Mutating an antibody against very short patch repair endonuclease

The target, very short patch repair endonuclease from Pseudomonadota: MVDIVTPDVRSRMMAAIGGTNTRPEIALRKTLHARGVRFRLHRKDLPGSPDLVFPRYRAVAFVHGCFWHRHLGCRYATTPSTRPEFWQAKFDANVARDYRAIEDLGRMGWRVAIVWECAIRSRLPEIARDLVAWLAAESEPGHPDTIDLGQG

The starting antibody Fv, numbered sequentially along each chain (H: marks heavy-chain residues, L: light-chain residues, and target residues have no prefix): VH: EVQLQQSGPGLVKPSQTLSLTCAISGDSLRRLLYGWNWIRQSPSRGLEWLGRTALQFYWKNDYAVSVKSRITINPDTSKNQFSLQLNSVTPEDTAVYYCARAYIHYPSEDKHVYIDVWGQGTMVTVSS VL: QAVVTQPASVSGSPGQSITISCTGTSSDVGDFDSVSWYQQHPGKAPKLIIYEVSKRPSGISYRFSGSKSGNTASLTISGLQAEDEANYYCSSGANIVSFGGGTKVTVL

In silico complex, binder last:
Amino acid sequence: MVDIVTPDVRSRMMAAIGGTNTRPEIALRKTLHARGVRFRLHRKDLPGSPDLVFPRYRAVAFVHGCFWHRHLGCRYATTPSTRPEFWQAKFDANVARDYRAIEDLGRMGWRVAIVWECAIRSRLPEIARDLVAWLAAESEPGHPDTIDLGQG
Amino acid sequence: EVQLQQSGPGLVKPSQTLSLTCAISGDSLRRLLYGWNWIRQSPSRGLEWLGRTALQFYWKNDYAVSVKSRITINPDTSKNQFSLQLNSVTPEDTAVYYCARAYIHYPSEDKHVYIDVWGQGTMVTVSS
Amino acid sequence: QAVVTQPASVSGSPGQSITISCTGTSSDVGDFDSVSWYQQHPGKAPKLIIYEVSKRPSGISYRFSGSKSGNTASLTISGLQAEDEANYYCSSGANIVSFGGGTKVTVL
């Protein structure tokens, strides 16, 4: 029986693992909405289940938590000290899966942006501006139009 | 249309550092699934891949074993450019140097790479 | 890492077809569709003409085709024309890019 962690602890654990509806993700959505950008949320029928979908631009965005998606050089991309080989294999698989989803989306004609939660926390106005500019830019035919927003 | 524009000196003295820059227009250095490469060509060696920098959730550099101890490739996202530095050059480093964009395909956890855009080339002569 | 091997030269008459081979190992050629072909005229940068063994970029003539059998990839130029006289390089793109030694095509 038990071993039910408190609801609050379980909720925080599930949110971190799922990577949806986080405070940075919500803040980005509000900023985009204020700028008049239309989008849909959480399309699970697309590869990788993008957090934001922009049908007008044939584009999607992933809001990546730095721990699970391994934002190298970021203070939030820590590695647990126990079982380091287990965690490294798990992180490597996550990164490969993310790249395959990006490539699959590109083959379906979607443009893909990655937006890092650490960048949203520190530079939201700039991230939103860059995302809007990228949405408006022309894409190169024949190859996926993909970008990582928040690398500096 | 994506274009790569190279710049840098064409003459370098032995033991000095060869430095070249590649400016990207019509694309972004931050574009995922692409890598930014340096390749050189000489009559004696043909086409020789030297190395690559790529943004794959982090900046990852890969260098050819033959130059690994002497080469650095640096991205500069603010200028949308990337550079080559090759230290301690000798006359055997005389070649035409190209920057190039490569597409990186992930059919599995391994990756497959091909070059789809080439810069114009810079002849670099290493001579005293 | 294994190097792909090409013939040093191939020649043909206008209107004929020629084929250039590119041989490597199973890991460089046979197991994966990772071979690409580049055309280089004197004094010019190379240009991609075939990728992923058989695919043509936009703007490349249908006279250029690629195929693979076992550990050997092939570039075929049909309807040979004077402007096809150039050097042709294959490459294996398994993780890094490894170029063949190049093939000089002469149009007789």

All structures and binding outcomes here are computer predictions, not measurements.

Is H:L32→D/H:L55→Y/H:Y58→F a help, a hindrance, or neither for binding the target?

Prediction: A hindrance. The design puts a charge in place of a CDR-H1 leucine, while CDR-H2 gains one aromatic ring and loses the hydroxyl from another. Neither it nor the starting antibody can be placed reliably on the target, so the comparison is uncertain and no contacts explain it. The mutations are dropped.

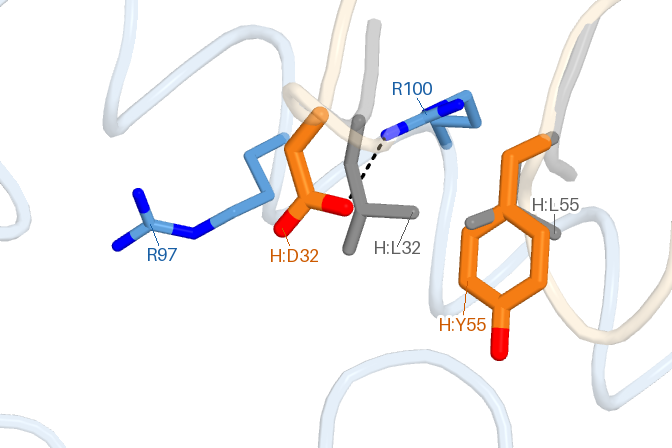
H:L32→D and H:L55→Y with target R97 and R100, the old binder laid onto the new pose, with old side chains gray, new ones orange and target residues blue. Here and below, any dashes link polar atoms that lie close in one sampled model; a bond that most other predictions lack is treated as absent in the text.

Would H:R30→T/H:F57→L count as affinity maturation?

Prediction: No, it is expected to erode affinity. CDR-H1 gives up a long, positive side chain, and CDR-H2 trades a flat ring for a smaller aliphatic group. The binding position remains unresolved, so the cause is unknown and the starting antibody stays.

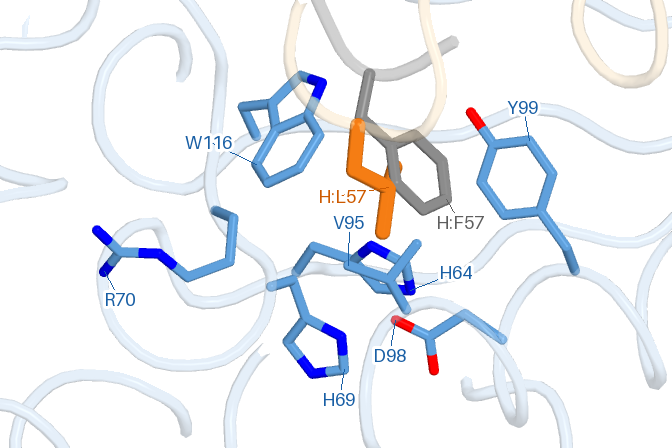
H:F57→L with target H64, H69, R70, V95, D98, Y99 and W116.

Would H:L55→I/H:Y103→L/H:Y114→N be preferred over the best design so far?

Prediction: No, the starting antibody is predicted to bind better. The CDR-H2 mutation only moves a branch point, but CDR-H3 loses two tyrosines, which offer both broad surfaces and hydrogen bonds. Without a dependable model of the complex, the loss cannot be traced to any of them.

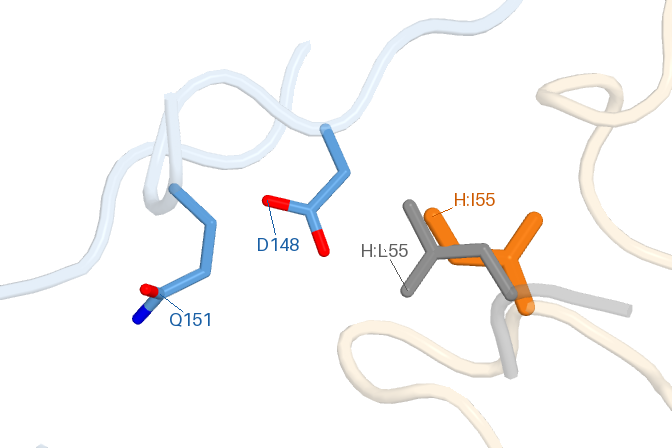
H:L55→I with target D148 and Q151.

Does H:L32→P/H:Y103→K reduce affinity for the target?

Prediction: Yes, modelled affinity seems to decrease. Proline restricts the CDR-H1 backbone and removes an amide hydrogen, while lysine replaces a CDR-H3 ring with a flexible, charged chain. Either could matter, but the placement is too uncertain to tell, and neither is kept.

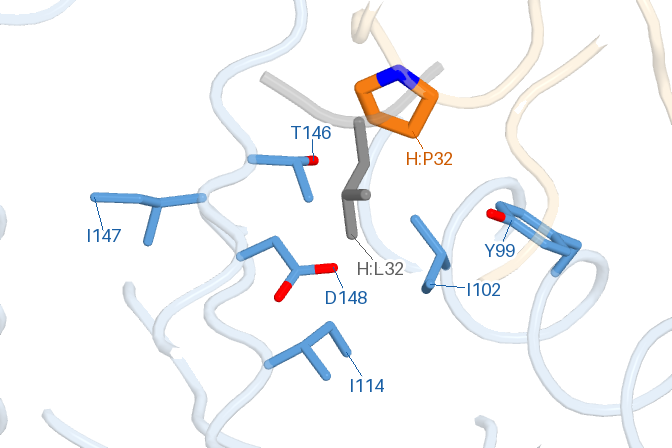
H:L32→P with target Y99, I102, I114, T146, I147 and D148.

Does H:R30→T/H:F57→I loosen the antibody's hold on the target?

Prediction: Yes, the computed hold is reduced, again with no trustworthy contacts to read. Both aliphatic replacements for H:F57 have now fallen behind the start. Each came with H:R30→T, however, so the missing ring and the missing arginine cannot be judged separately.

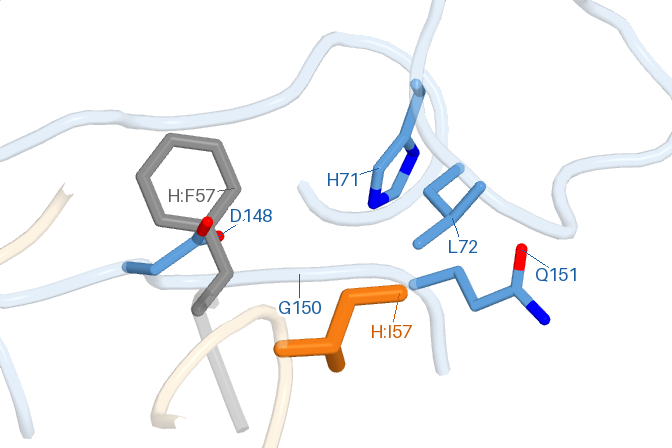
H:F57→I with target H71, L72, D148, G150 and Q151, the old binder laid onto the new pose.

What is the verdict on H:L33→G/H:R101→K: help, hindrance, or neither?

Prediction: A hindrance. Glycine removes a hydrophobic side chain from CDR-H1 and frees its backbone. Lysine keeps the positive charge in CDR-H3 but offers fewer hydrogen bonds than arginine. The model still finds no convincing placement, and the design is set aside.

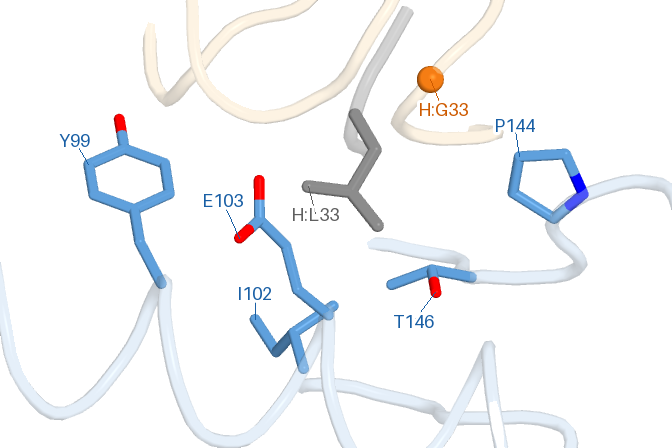
H:L33→G with target Y99, I102, E103, P144 and T146.

Is H:L55→F/H:E109→D an affinity-maturing change?

Prediction: No, predicted affinity falls. A CDR-H2 leucine becomes a bulkier ring, and a CDR-H3 acid is shortened by one carbon. The complex is too poorly defined to supply a reason, and the starting antibody remains the best design so far.

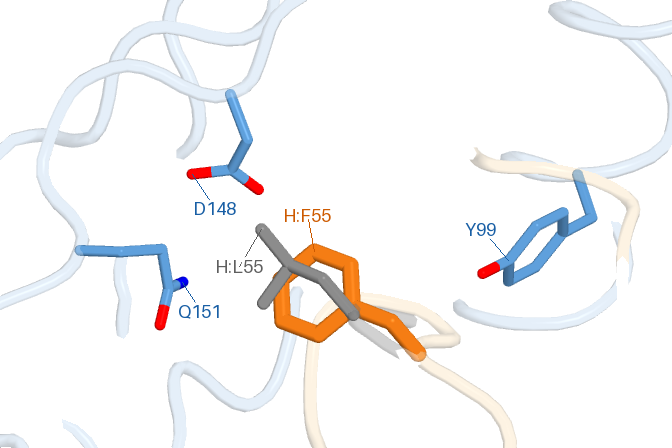
H:L55→F with target Y99, D148 and Q151.

Would H:Y34→R/H:Y103→I engage the target better than the best design so far?

Prediction: No, the model favors the starting antibody. Tyrosine gives way to a positive charge in CDR-H1 and a branched hydrophobe in CDR-H3. Every replacement for H:Y103 has now been part of a losing design, though always with other mutations and with doubtful geometry.

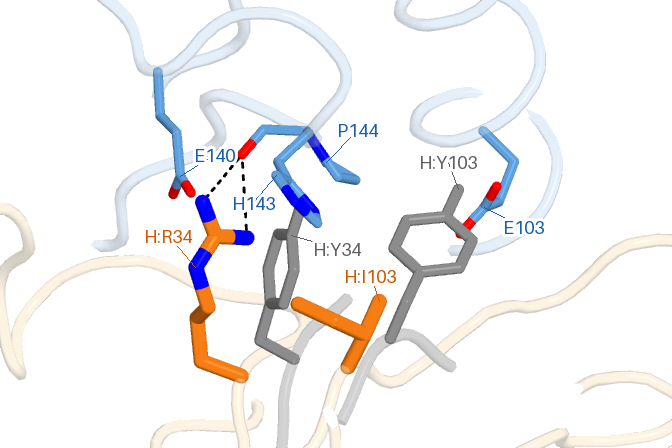
H:Y34→R and H:Y103→I with target E103, E140, H143 and P144.

Does H:Y34→F/H:F57→Y lower affinity for the target?

Prediction: No, modelled affinity seems to increase, and the antibody now settles into a definite position. In CDR-H2, H:Y57 nestles among H64, H69, V95, D98 and W116 and forms a hydrogen bond to D98. In CDR-H1, H:F34 rests against H143.

Tyrosine plausibly suits position 57 because its ring fits a partly aromatic site while its hydroxyl, which phenylalanine lacks, can satisfy an acid. At position 34, a bare ring appears sufficient beside the histidine. The mutations are not tested separately, so they share the credit, and both are carried forward.

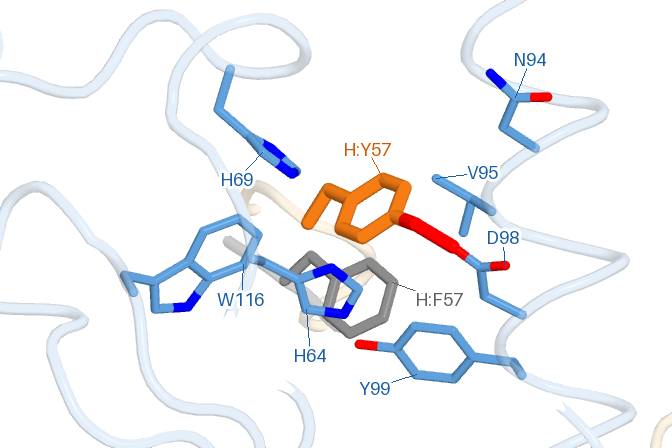
H:F57→Y with target H64, H69, N94, V95, D98, Y99 and W116.

Does H:L33→F/H:F34→T weaken the hold on the target?

Prediction: Yes, the predicted hold is greatly reduced, and the defined binding position is lost. In the best design so far, H:L33 lies between helix residues Y99, I102 and E103 and loop residue P144, with H:F34 against H143. Phenylalanine may be too bulky for the first spot, and threonine too small and polar for the second. Neither is kept.

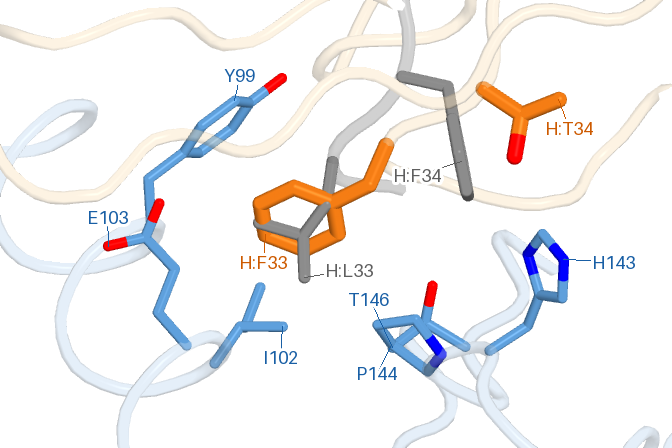
H:L33→F and H:F34→T with target Y99, I102, E103, H143, P144 and T146.

Does H:L33→N/H:F34→E help binding, hinder it, or neither?

Prediction: A large hindrance, and the model can no longer place the antibody with confidence. The same two hydrophobic side chains now become an amide and an acid. Burying polar groups against Y99, I102 and P144 or beside H143 would cost them their water, which may explain the drop. H:L33 and H:F34 stay.

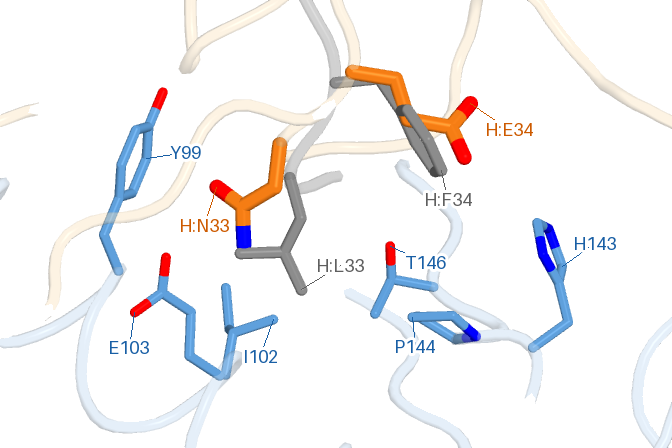
H:L33→N and H:F34→E with target Y99, I102, E103, H143, P144 and T146.

Would H:R30→H/H:F34→T/H:P107→N mature affinity?

Prediction: No, computed affinity erodes sharply, and the placement becomes unreliable. Before the change, H:R30 bonds backbone to backbone with D148, and the backbone of H:P107 in CDR-H3 accepts a hydrogen bond from R100. Other residues could make those bonds, though replacing proline may loosen the loop. Loss of the H:F34 ring is common to all three large drops, which makes it a suspect without isolating it. The design is dropped.

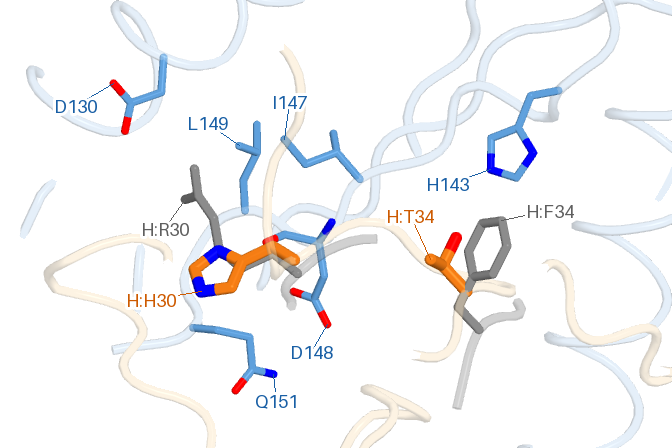
H:R30→H and H:F34→T with target D130, H143, I147, D148, L149 and Q151.

Is H:L32→F/H:L33→I preferable to the best design so far?

Prediction: No, the best design so far is expected to bind better, although the complex stays defined. H:L32 sits against Y99, I102, I114, T146 and I147, with a backbone hydrogen bond to T146. H:F32 keeps most of this and reaches D148, but meets Y99 through a backbone hydrogen bond instead.

H:I33 touches only P144 and T146, giving up leucine's contacts with Y99, I102 and E103. That retreat from the helix may account for the loss, whether it comes from isoleucine's shape or the larger neighbor. Both leucines stay.

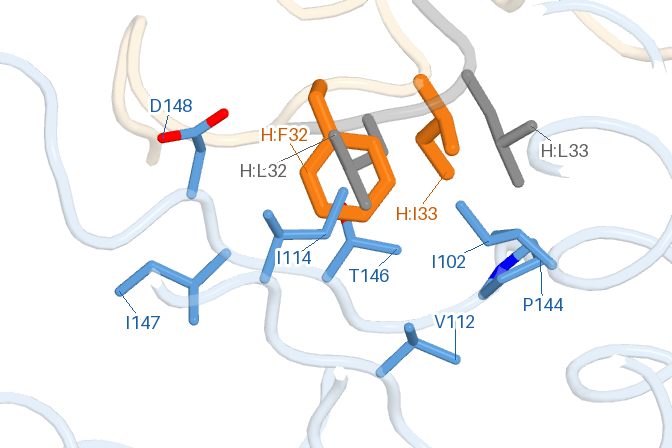
H:L32→F and H:L33→I with target I102, V112, I114, P144, T146, I147 and D148.

Does H:L32→I/H:K60→R reduce affinity for the target?

Prediction: No, affinity seems to rise in the model. H:I32 preserves leucine's contacts and the backbone bond to T146, and also reaches D148. In CDR-H2, H:K60 only grazes D92, whereas H:R60 forms a salt bridge with it.

A compact, branched hydrophobe seems to fit this site between helix and strands, and arginine's broad charged tip pairs well with a carboxylate. Either could supply the gain, and both are carried forward.

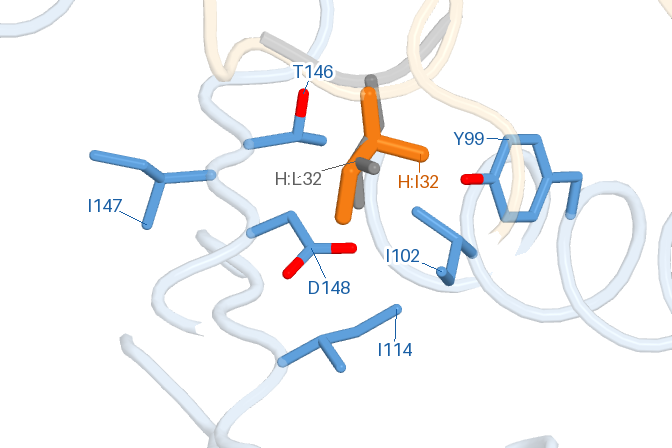
H:L32→I with target Y99, I102, I114, T146, I147 and D148.

Does H:Q56→E/H:E109→D/H:I115→V loosen the hold on the target?

Prediction: No, the modelled hold becomes firmer, and all three mutations are kept. In CDR-H2, H:E56 only brushes V95 and Y99, as glutamine did. In CDR-H3, position 115 makes no lasting contact before or after, but H:D109 gains a salt bridge to R100 where glutamate had no stable partner.

The shorter acid may hold its charge in a better place. It is not tested alone, however, and it also appeared with H:L55→F in a design that lost, so any benefit may depend on the rest of the interface.

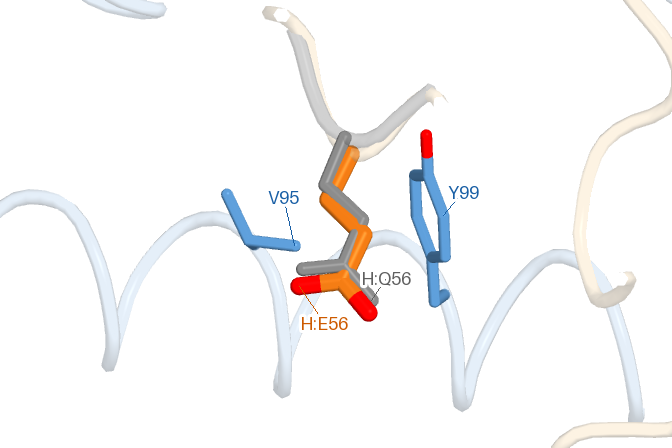
H:Q56→E with target V95 and Y99.

Which design comes out best overall?

It is the one carrying H:L32→I/H:Y34→F/H:Q56→E/H:F57→Y/H:K60→R/H:E109→D/H:I115→V. It is predicted to bind far better than the start, with moderate confidence in its interface.

Its sequence: VH: EVQLQQSGPGLVKPSQTLSLTCAISGDSLRRILFGWNWIRQSPSRGLEWLGRTALEYYWRNDYAVSVKSRITINPDTSKNQFSLQLNSVTPEDTAVYYCARAYIHYPSDDKHVYVDVWGQGTMVTVSS VL: QAVVTQPASVSGSPGQSITISCTGTSSDVGDFDSVSWYQQHPGKAPKLIIYEVSKRPSGISYRFSGSKSGNTASLTISGLQAEDEANYYCSSGANIVSFGGGTKVTVL

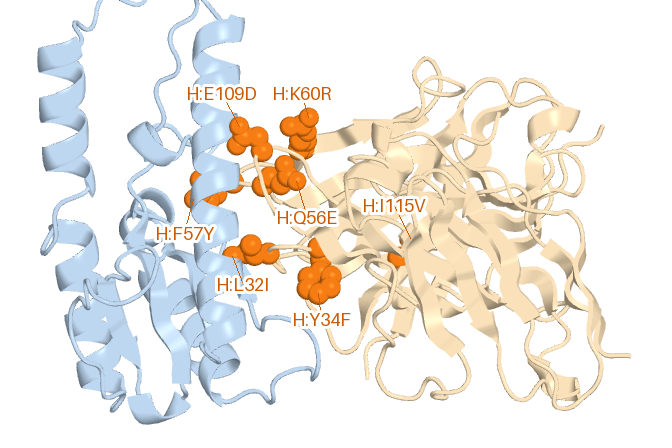
The whole final complex, with the target pale blue, the binder pale orange and side chains that differ from the start as orange spheres.

What does this target want from a binder?

The predictions favor heavy-chain loops that cover the helix around Y99 and the stretch from E140 to L149. In CDR-H1, they favor medium-sized aliphatic side chains at H:I32 and H:L33, against Y99, I102, I114 and P144, and a ring at H:F34 beside H143. Backbone bonds from H:R30 to D148 and H:I32 to T146 secure the target's strand. In CDR-H2, they favor a ring with a hydroxyl at H:Y57, filling the site by H64, H69 and W116 and bonding to D98.

Around this core, they favor matching polar partners: H:R31 and H:R101 for E140, H:Y103 and H:H105 for E103, H:Y58 for Q88, and H:D109 for R100. H:R60 can pair with D92, though that bridge is not among the final design's main contacts. H:D27 and H:D116 lie near the like-charged E140, an untested possible weakness.

The predictions disfavor small or polar replacements for H:F34, and changes that pull H:L33 off the helix or alter its size and polarity. Since every mutation came with others, these preferences are inferences from combinations.